Side-chain swaps in a minibinder against ribosome maturation factor RimP

The target was RimP from Desulfovibrionaceae, a bacterial factor that assists maturation of the small ribosomal subunit. The site comprised an exposed strand, a neighboring helix and the surrounding loops. Structures and effects on binding were all computational predictions, and none was measured.

Target sequence: MEQGSLAKKVSQFVEPTIESMGLTLWGVEVTSANRPAVIIYIDSENGVSIDQCAEVSRDVGLMLEVEEVIDSAYVLEVSSPGLERKFFKPEQMSAYVGKKIDIALVFSLEGRKKFKGLLQETDEEGLLLKLEDQEDPIKIEWDRIKKAKLIHEFK

Starting 80-residue minibinder: MTIEELKDLYRKAVEAYRNGILDDEEYRELAREIFLEAYDEGLPNEDASEAIYEVVKEAVEESGGSEFNPFNMKIRIPVQ

In silico complex, binder last:
Amino acid sequence: MEQGSLAKKVSQFVEPTIESMGLTLWGVEVTSANRPAVIIYIDSENGVSIDQCAEVSRDVGLMLEVEEVIDSAYVLEVSSPGLERKFFKPEQMSAYVGKKIDIALVFSLEGRKKFKGLLQETDEEGLLLKLEDQEDPIKIEWDRIKKAKLIHEFK
Amino acid sequence: MTIEELKDLYRKAVEAYRNGILDDEEYRELAREIFLEAYDEGLPNEDASEAIYEVVKEAVEESGGSEFNPFNMKIRIPVQ
């Protein structure tokens, strides 16, 4: 699970400000476009409100502008992680053992790039995923994972 | 485009998200597309940003809160 250089730079600049507000920086994503979107995901134990998104947007936007972190026009978006929570780091996933996740790989493994299943274990090497269509779980190393997100199931 | 037309478009996006027609990513992408269209048609950045804030706030209040994905958008132009 690898983050682009601009997303990493933005993360480093904004994290102290977000944490000073009592919130957690969950991740940063930058879209590929002439006018990119810089998406900052924030999290909180008590949930994230629209007012908190607006406050972070204002404070982070000013800081990014003053520090000239981004030198072209962009859309700043500040968001909660959503129902289908995207994971940005291995350590974020350990709390979701027992949940269904959707994995996209960097390169195909046995002709497949996408895997959906139950997250059984995580460790420093990777994760163990139980697929619905196979009896044995598969081990996927962290450096093979391009994207990982939570699968939301309605009750 | 007027502010009310912009809000109506955001409300349609919100409804599609609540009904499961759009996932989180599709919802944010649609909202961003609407936001940029309004901006490119000359709506001031602050008005477009406030419009989406108001619509999201309405949606949170109508739902009783907990299963909605709040977010805020604003275009940033580097100071020259």

In the starting model, the binder's strand paired through its backbone with target Y74, L76 and V78. Helix 2 lay across the target sheet, where binder R28 and R32 formed salt bridges with target E77, and helix 3 covered target I50. Each step was compared with the parent, the best design up to that point.

In step 1, the predicted effect of I52L and K74I on binding was favorable. Position 52, in helix 3, had no stable target contact before or after. On the strand, K74 had paired with the backbone of target L76, whereas I74, in a shifted pose, paired with target V78 and rested against I50, C53, A54 and S57. Binder Y17 also reached target L83. Covering the helix face with a nonpolar side chain may have helped, although neither swap was tested alone. Both were kept.

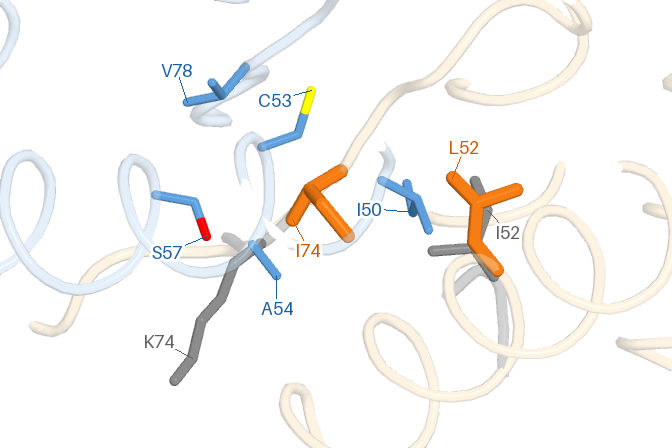
K74I and I52L near target I50, C53, A54, S57 and V78, with the old binder overlaid on the new pose, old side chains in gray, new ones in orange and target residues in blue. Each close-up shows one of several predicted models, with close polar atoms joined by dashes; the text follows the consensus of the predictions, so the two can differ.

Step 2 set E67G and P78K against the parent, and predicted binding was roughly a tie. Loop residue E67 had only grazed target V48, so glycine gave up little. In the terminal loop, P78 had lain against target E65, Y74 and L76, while K78 formed a salt bridge with E65 and paired with the Y74 backbone. Packing lost by binder R76 and I77 may have offset these gains. The parent was retained.

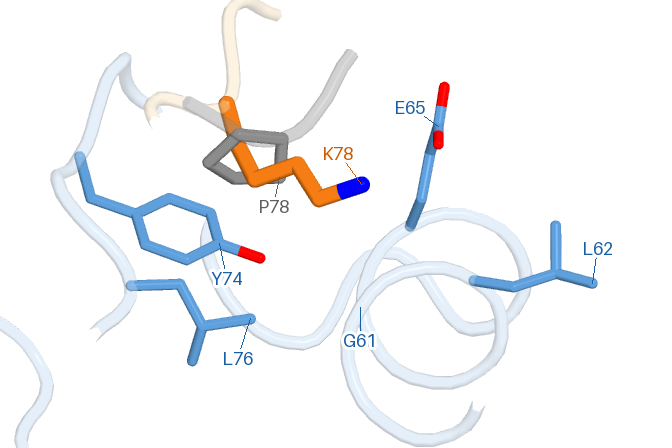
P78K beside target G61, E65, Y74 and L76.

What E67Y and P70A produced in step 3 was essentially unaltered predicted binding. Y67 exchanged a faint contact with target V48 for one with L83, and A70 brushed target S80 where proline had made no lasting contact. Both loop positions appeared peripheral in this pose, and neither swap was kept.

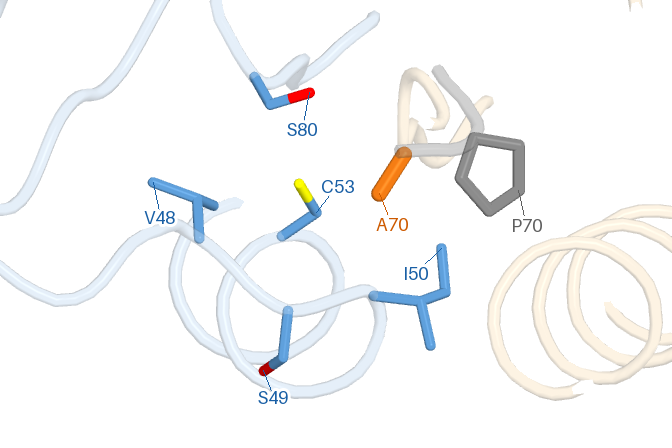
P70A near target V48, S49, I50 and S80, with the old binder overlaid on the new pose.

Step 4 evaluated D40E and F71Q, and this binder was predicted to bind about as strongly as the parent. The longer acid in helix 2 lost the salt bridge to target R35. In the loop, F71 had skimmed target S80, whereas the Q71 amide hydrogen-bonded to target S79 and the S80 backbone. The polar gain and loss may have cancelled, and the parent stood.

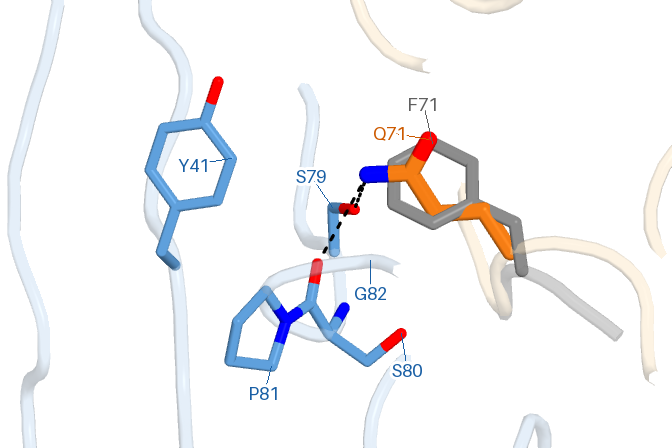
F71Q beside target S79, S80, P81 and G82.

For Y17W and D24W in step 5, the computed binding verdict was unfavorable. In helix 1, W17 still touched target L83 but lost the tyrosine's hydrogen bond to its backbone. In helix 2, D24 had hydrogen-bonded to the backbone of target L83 and E84, while W24 only leaned on G82. A small carboxylate suits exposed backbone amides, so losing these bonds plausibly contributed. Both swaps were dropped.

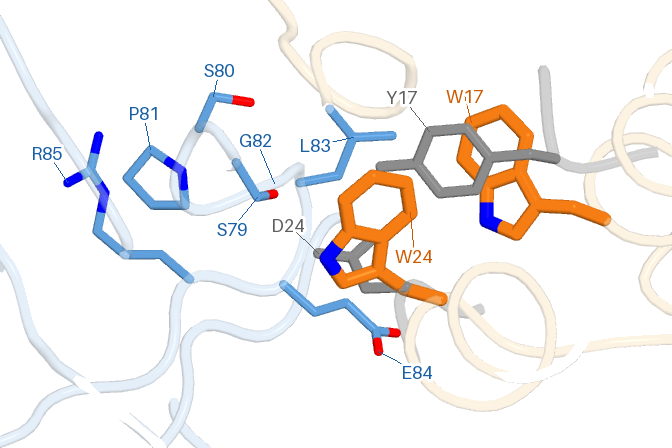
D24W and Y17W along target residues S79 to R85.

In step 6, the modelled effect of E67K and R76M on binding was neutral. K67 made no stable contact. Strand residue R76 had hydrogen-bonded to target S57 and paired with target L76, whereas M76 lay against target R35 and Y74. The pose shifted, and binder F71 took over packing on target S49 and I50 from binder N72, suggesting an alternative fit of similar quality. The parent was unchanged.

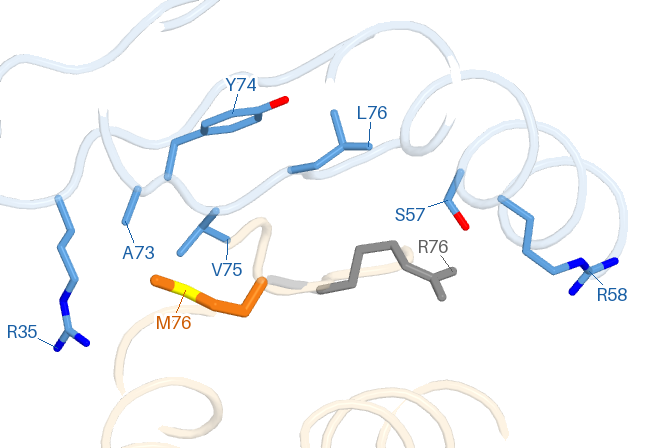
R76M among target R35, S57, Y74 and L76.

Step 7 compared D24G and R32L with the parent, and the advantage in predicted binding went to the parent. Glycine kept only a backbone hydrogen bond to target E84. Further along helix 2, L32 touched target V75 but could not replace the arginine's salt bridge with target E77, and binder R28 lost contacts with target Y41 and S79. Removing either polar side chain could explain the result, and neither swap was kept.

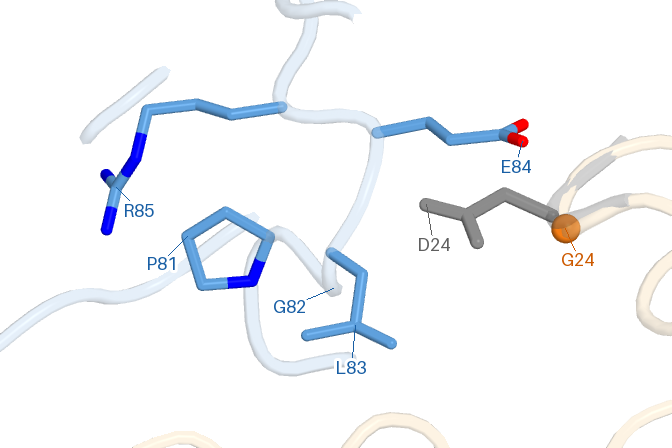
D24G beside target G82, L83 and E84.

In step 8, D24Y and F71L left predicted binding about where it was. Y24 gave up the aspartate's bonds to target L83 and E84 but hydrogen-bonded to target S79 and S80 and covered P81 and G82. L71 grazed target I50 instead of S80. The new bonds may have compensated for the old, so aspartate did not appear indispensable. The parent was retained.

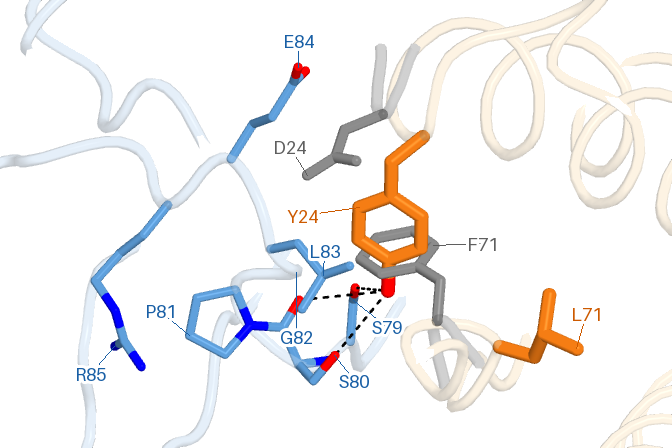
D24Y and F71L near target residues S79 to R85.

Step 9 evaluated Y17N, F71L and N72L, giving a binder predicted to bind more strongly than the parent. N17 lost the tyrosine's contacts with target L83, and L71 lightly skirted target S79 to G82. On the strand, L72 lost the asparagine's hydrogen bond to target V48 and its packing on I50, kept the pairing with S80, and added a backbone bond to S79. Binder K57 and P78 gained packing on target I50 and G61, respectively. These mixed changes did not clearly explain the improvement. All three swaps were carried forward.

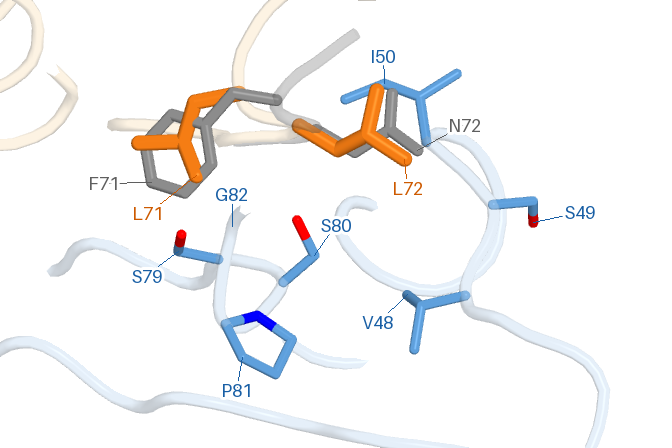
N72L and F71L beside target V48, S49, I50, S79 and S80.

For L36F, D40A and L71V in step 10, the predicted binding verdict was strongly unfavorable. In helix 2, L36 had touched target R35 and V75, but F36 reached only R35, and A40 could not form the salt bridge to that arginine. Position 71 remained marginal. Because the same bridge had been lost without penalty in step 4, poorer packing around target V75, which binder I77 also left, may have contributed. The swaps were discarded.

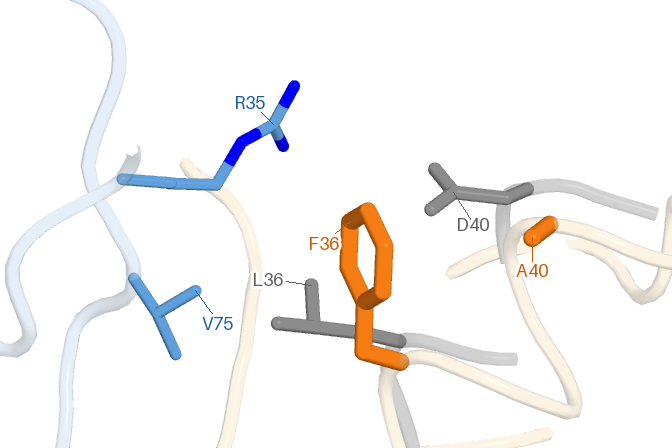
L36F and D40A facing target R35 and V75.

In step 11, the predicted effect of I75Q and R76L on binding was favorable, and the pose shifted. I75 had rested on target E77, whereas Q75 hydrogen-bonded to target S57 and paired with target L76. Those roles had belonged to binder R76, whose leucine replacement only brushed target R35, Y74 and V75. The strand thus appeared to slide by one residue, placing a polar amide against the serine. Binder D23 and E25 also gained salt bridges with target K149 and K147, while binder K57 lost its bridge to target D51. The benefit could not be assigned to either swap alone, and both entered the parent.

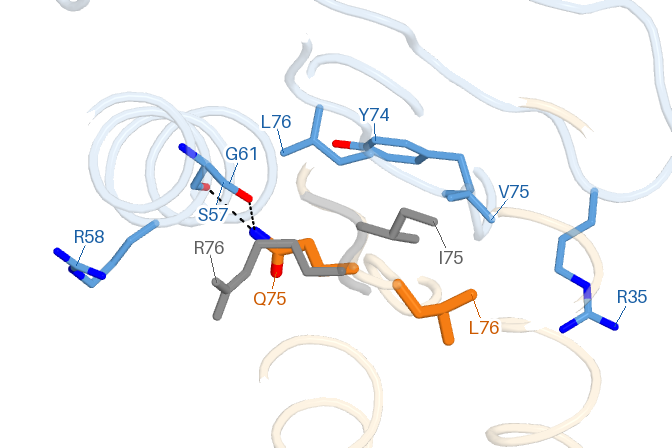
I75Q and R76L among target R35, S57, Y74, V75 and L76.

Step 12 set Y53H and K57S, both in helix 3, against the parent, with a predicted tie in binding. H53 preserved the tyrosine's hydrogen bond to target D51 and its contact with I50 but no longer covered A54. The short S57 scarcely reached target I50, on which the lysine had rested. Histidine apparently supplied enough of the tyrosine's ring and polar character. Neither swap was kept.

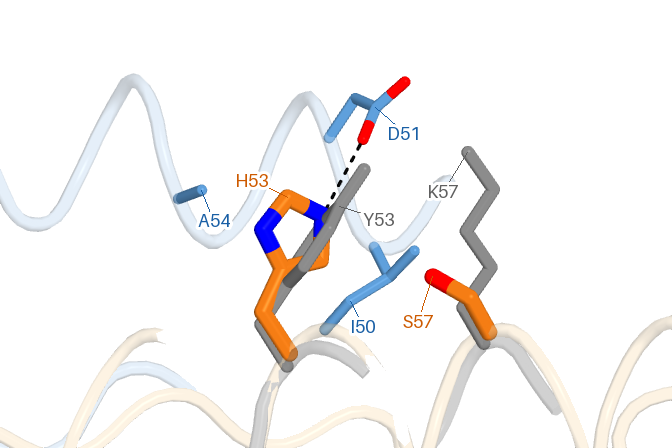
Y53H and K57S opposite target I50, D51 and A54.

What D24W, L71Y and Q80L produced in step 13 was much weaker predicted binding. W24 traded the aspartate's side-chain bonds to target L83 and E84 for bonds to S79 and S80, and binder R28 lost its hold on target Y41 and S79. Y71 kept the packing that leucine now made on target V48, S49, I50 and S80, but lost some backbone hydrogen bonding. Terminal L80 lost the glutamine's contacts with target E65 and E68. With losses in several regions, no single cause could be identified, and the parent stood.

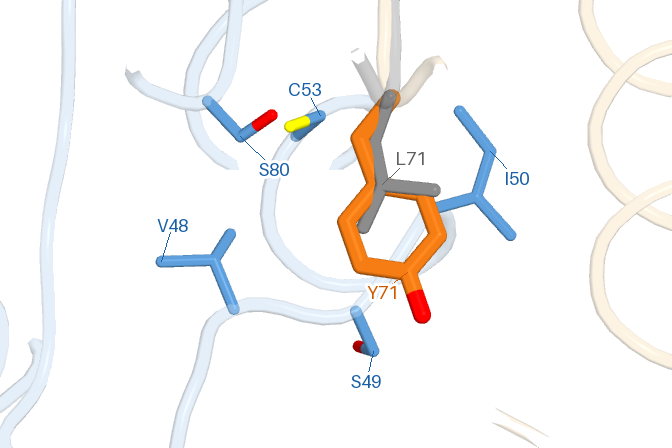
L71Y against target V48, S49, I50 and S80.

Step 14 evaluated the strand swaps L72D and L76P, and this binder was expected to bind far more weakly than the parent. L72 had lain on target E77, so aspartate put like charges side by side. P76, like the leucine before it, made only glancing contact with target Y74 and V75, but proline lacks an amide hydrogen and fits strands poorly. Neighboring binder I77 lost packing on target G61 and L76. Charge repulsion and strand distortion were both plausible causes, and the swaps were rejected.

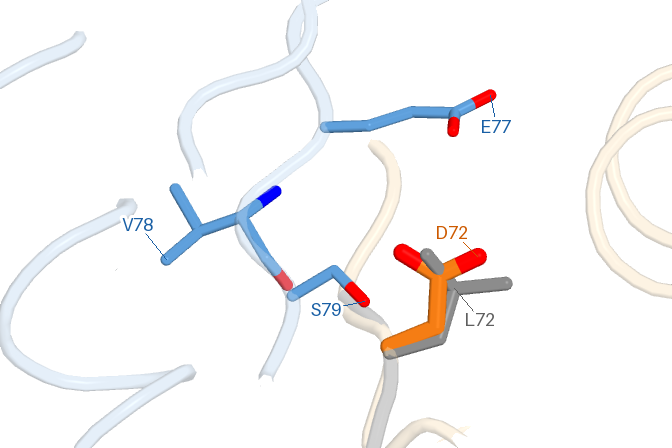
L72D beside target E77, V78 and S79.

For R28H and L71M in step 15, the computed binding verdict was neutral. In helix 2, H28 retained the arginine's contacts with target Y41 and S79 and hydrogen-bonded to E77 instead of the P81 backbone. M71 reproduced the leucine's contacts except that with target V48. Both seemed adequate substitutes, but the parent was retained.

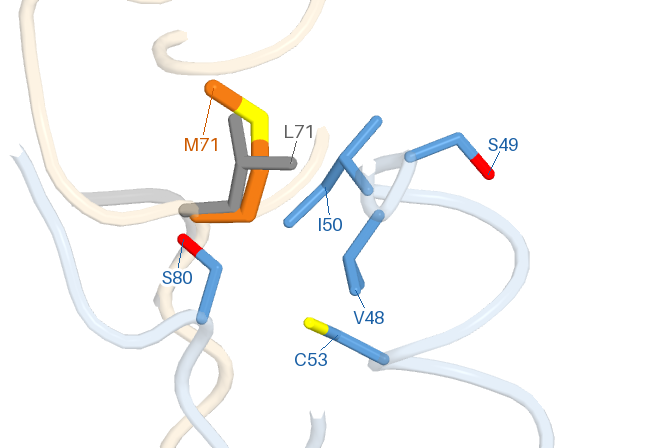
L71M against target V48, S49, I50 and S80.

In step 16, the predicted effect of E67N and I77L on binding was neutral. N67 lost the hydrogen bond that the glutamate now made to target S80. On the strand, L77 matched the isoleucine's packing on target G61, E65, Y74 and L76 and its pairing with Y74, suggesting that either aliphatic shape fitted this patch. Neither swap was adopted.

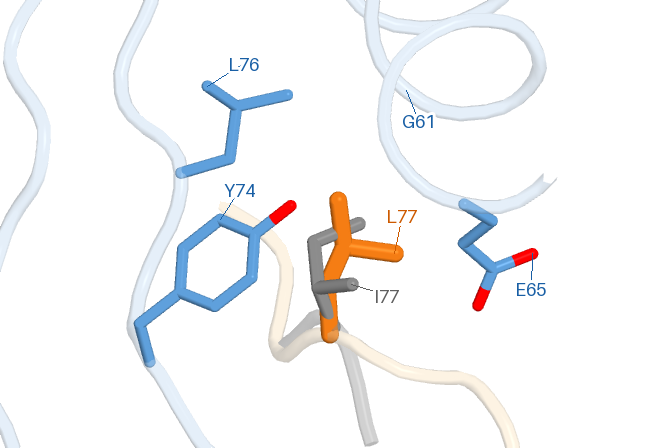
I77L among target G61, E65, Y74 and L76.

The best design overall came from step 11 and carried Y17N, I52L, F71L, N72L, K74I, I75Q and R76L. Its predicted binding was far better than that of the starting design, and its interface was modelled with confidence.

Final sequence: MTIEELKDLYRKAVEANRNGILDDEEYRELAREIFLEAYDEGLPNEDASEALYEVVKEAVEESGGSEFNPLLMIQLIPVQ

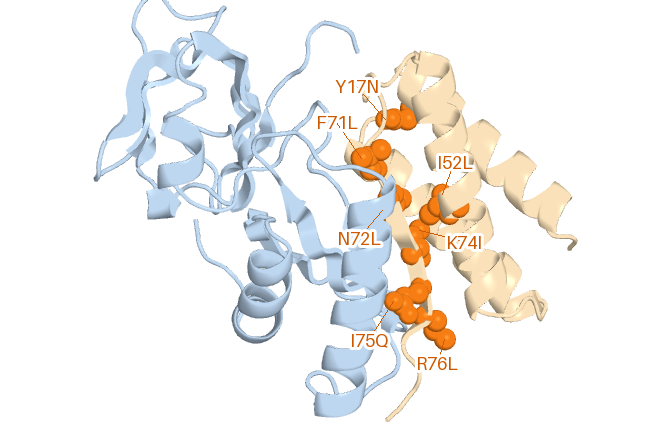
The whole final complex, with the target in pale blue, the binder in pale orange and side chains that differ from the start as orange spheres.

The predictions favored a binder whose backbone paired along target Y74, L76, V78 and S80, here through binder I77, Q75, M73 and L71. The favored side chains were aliphatic or methionine at 71 and 73 near target I50, nonpolar at 72 and 74 over target E77, a hydrogen-bonding amide at 75 facing target S57, and isoleucine or leucine at 77. These roles depended on the strand's register and were inferred from swaps made in groups.

Around the strand, the favored design held the target L83 and E84 backbone with binder D24, met target S79 and D51 with hydrogen-bonding side chains at 28 and 53, and covered target V75 with binder L36. Its charges complemented the target's, with binder R32 facing E77 and binder acids at 23, 25 and 40 facing K149, K147 and R35. Position 67 tolerated varied chemistry. The predictions disfavored combinations that put an acid beside target E77 and a proline in the strand, placed tryptophan or glycine at 24, removed the arginine at 32, or joined an aromatic residue at 36 with loss of the acid at 40.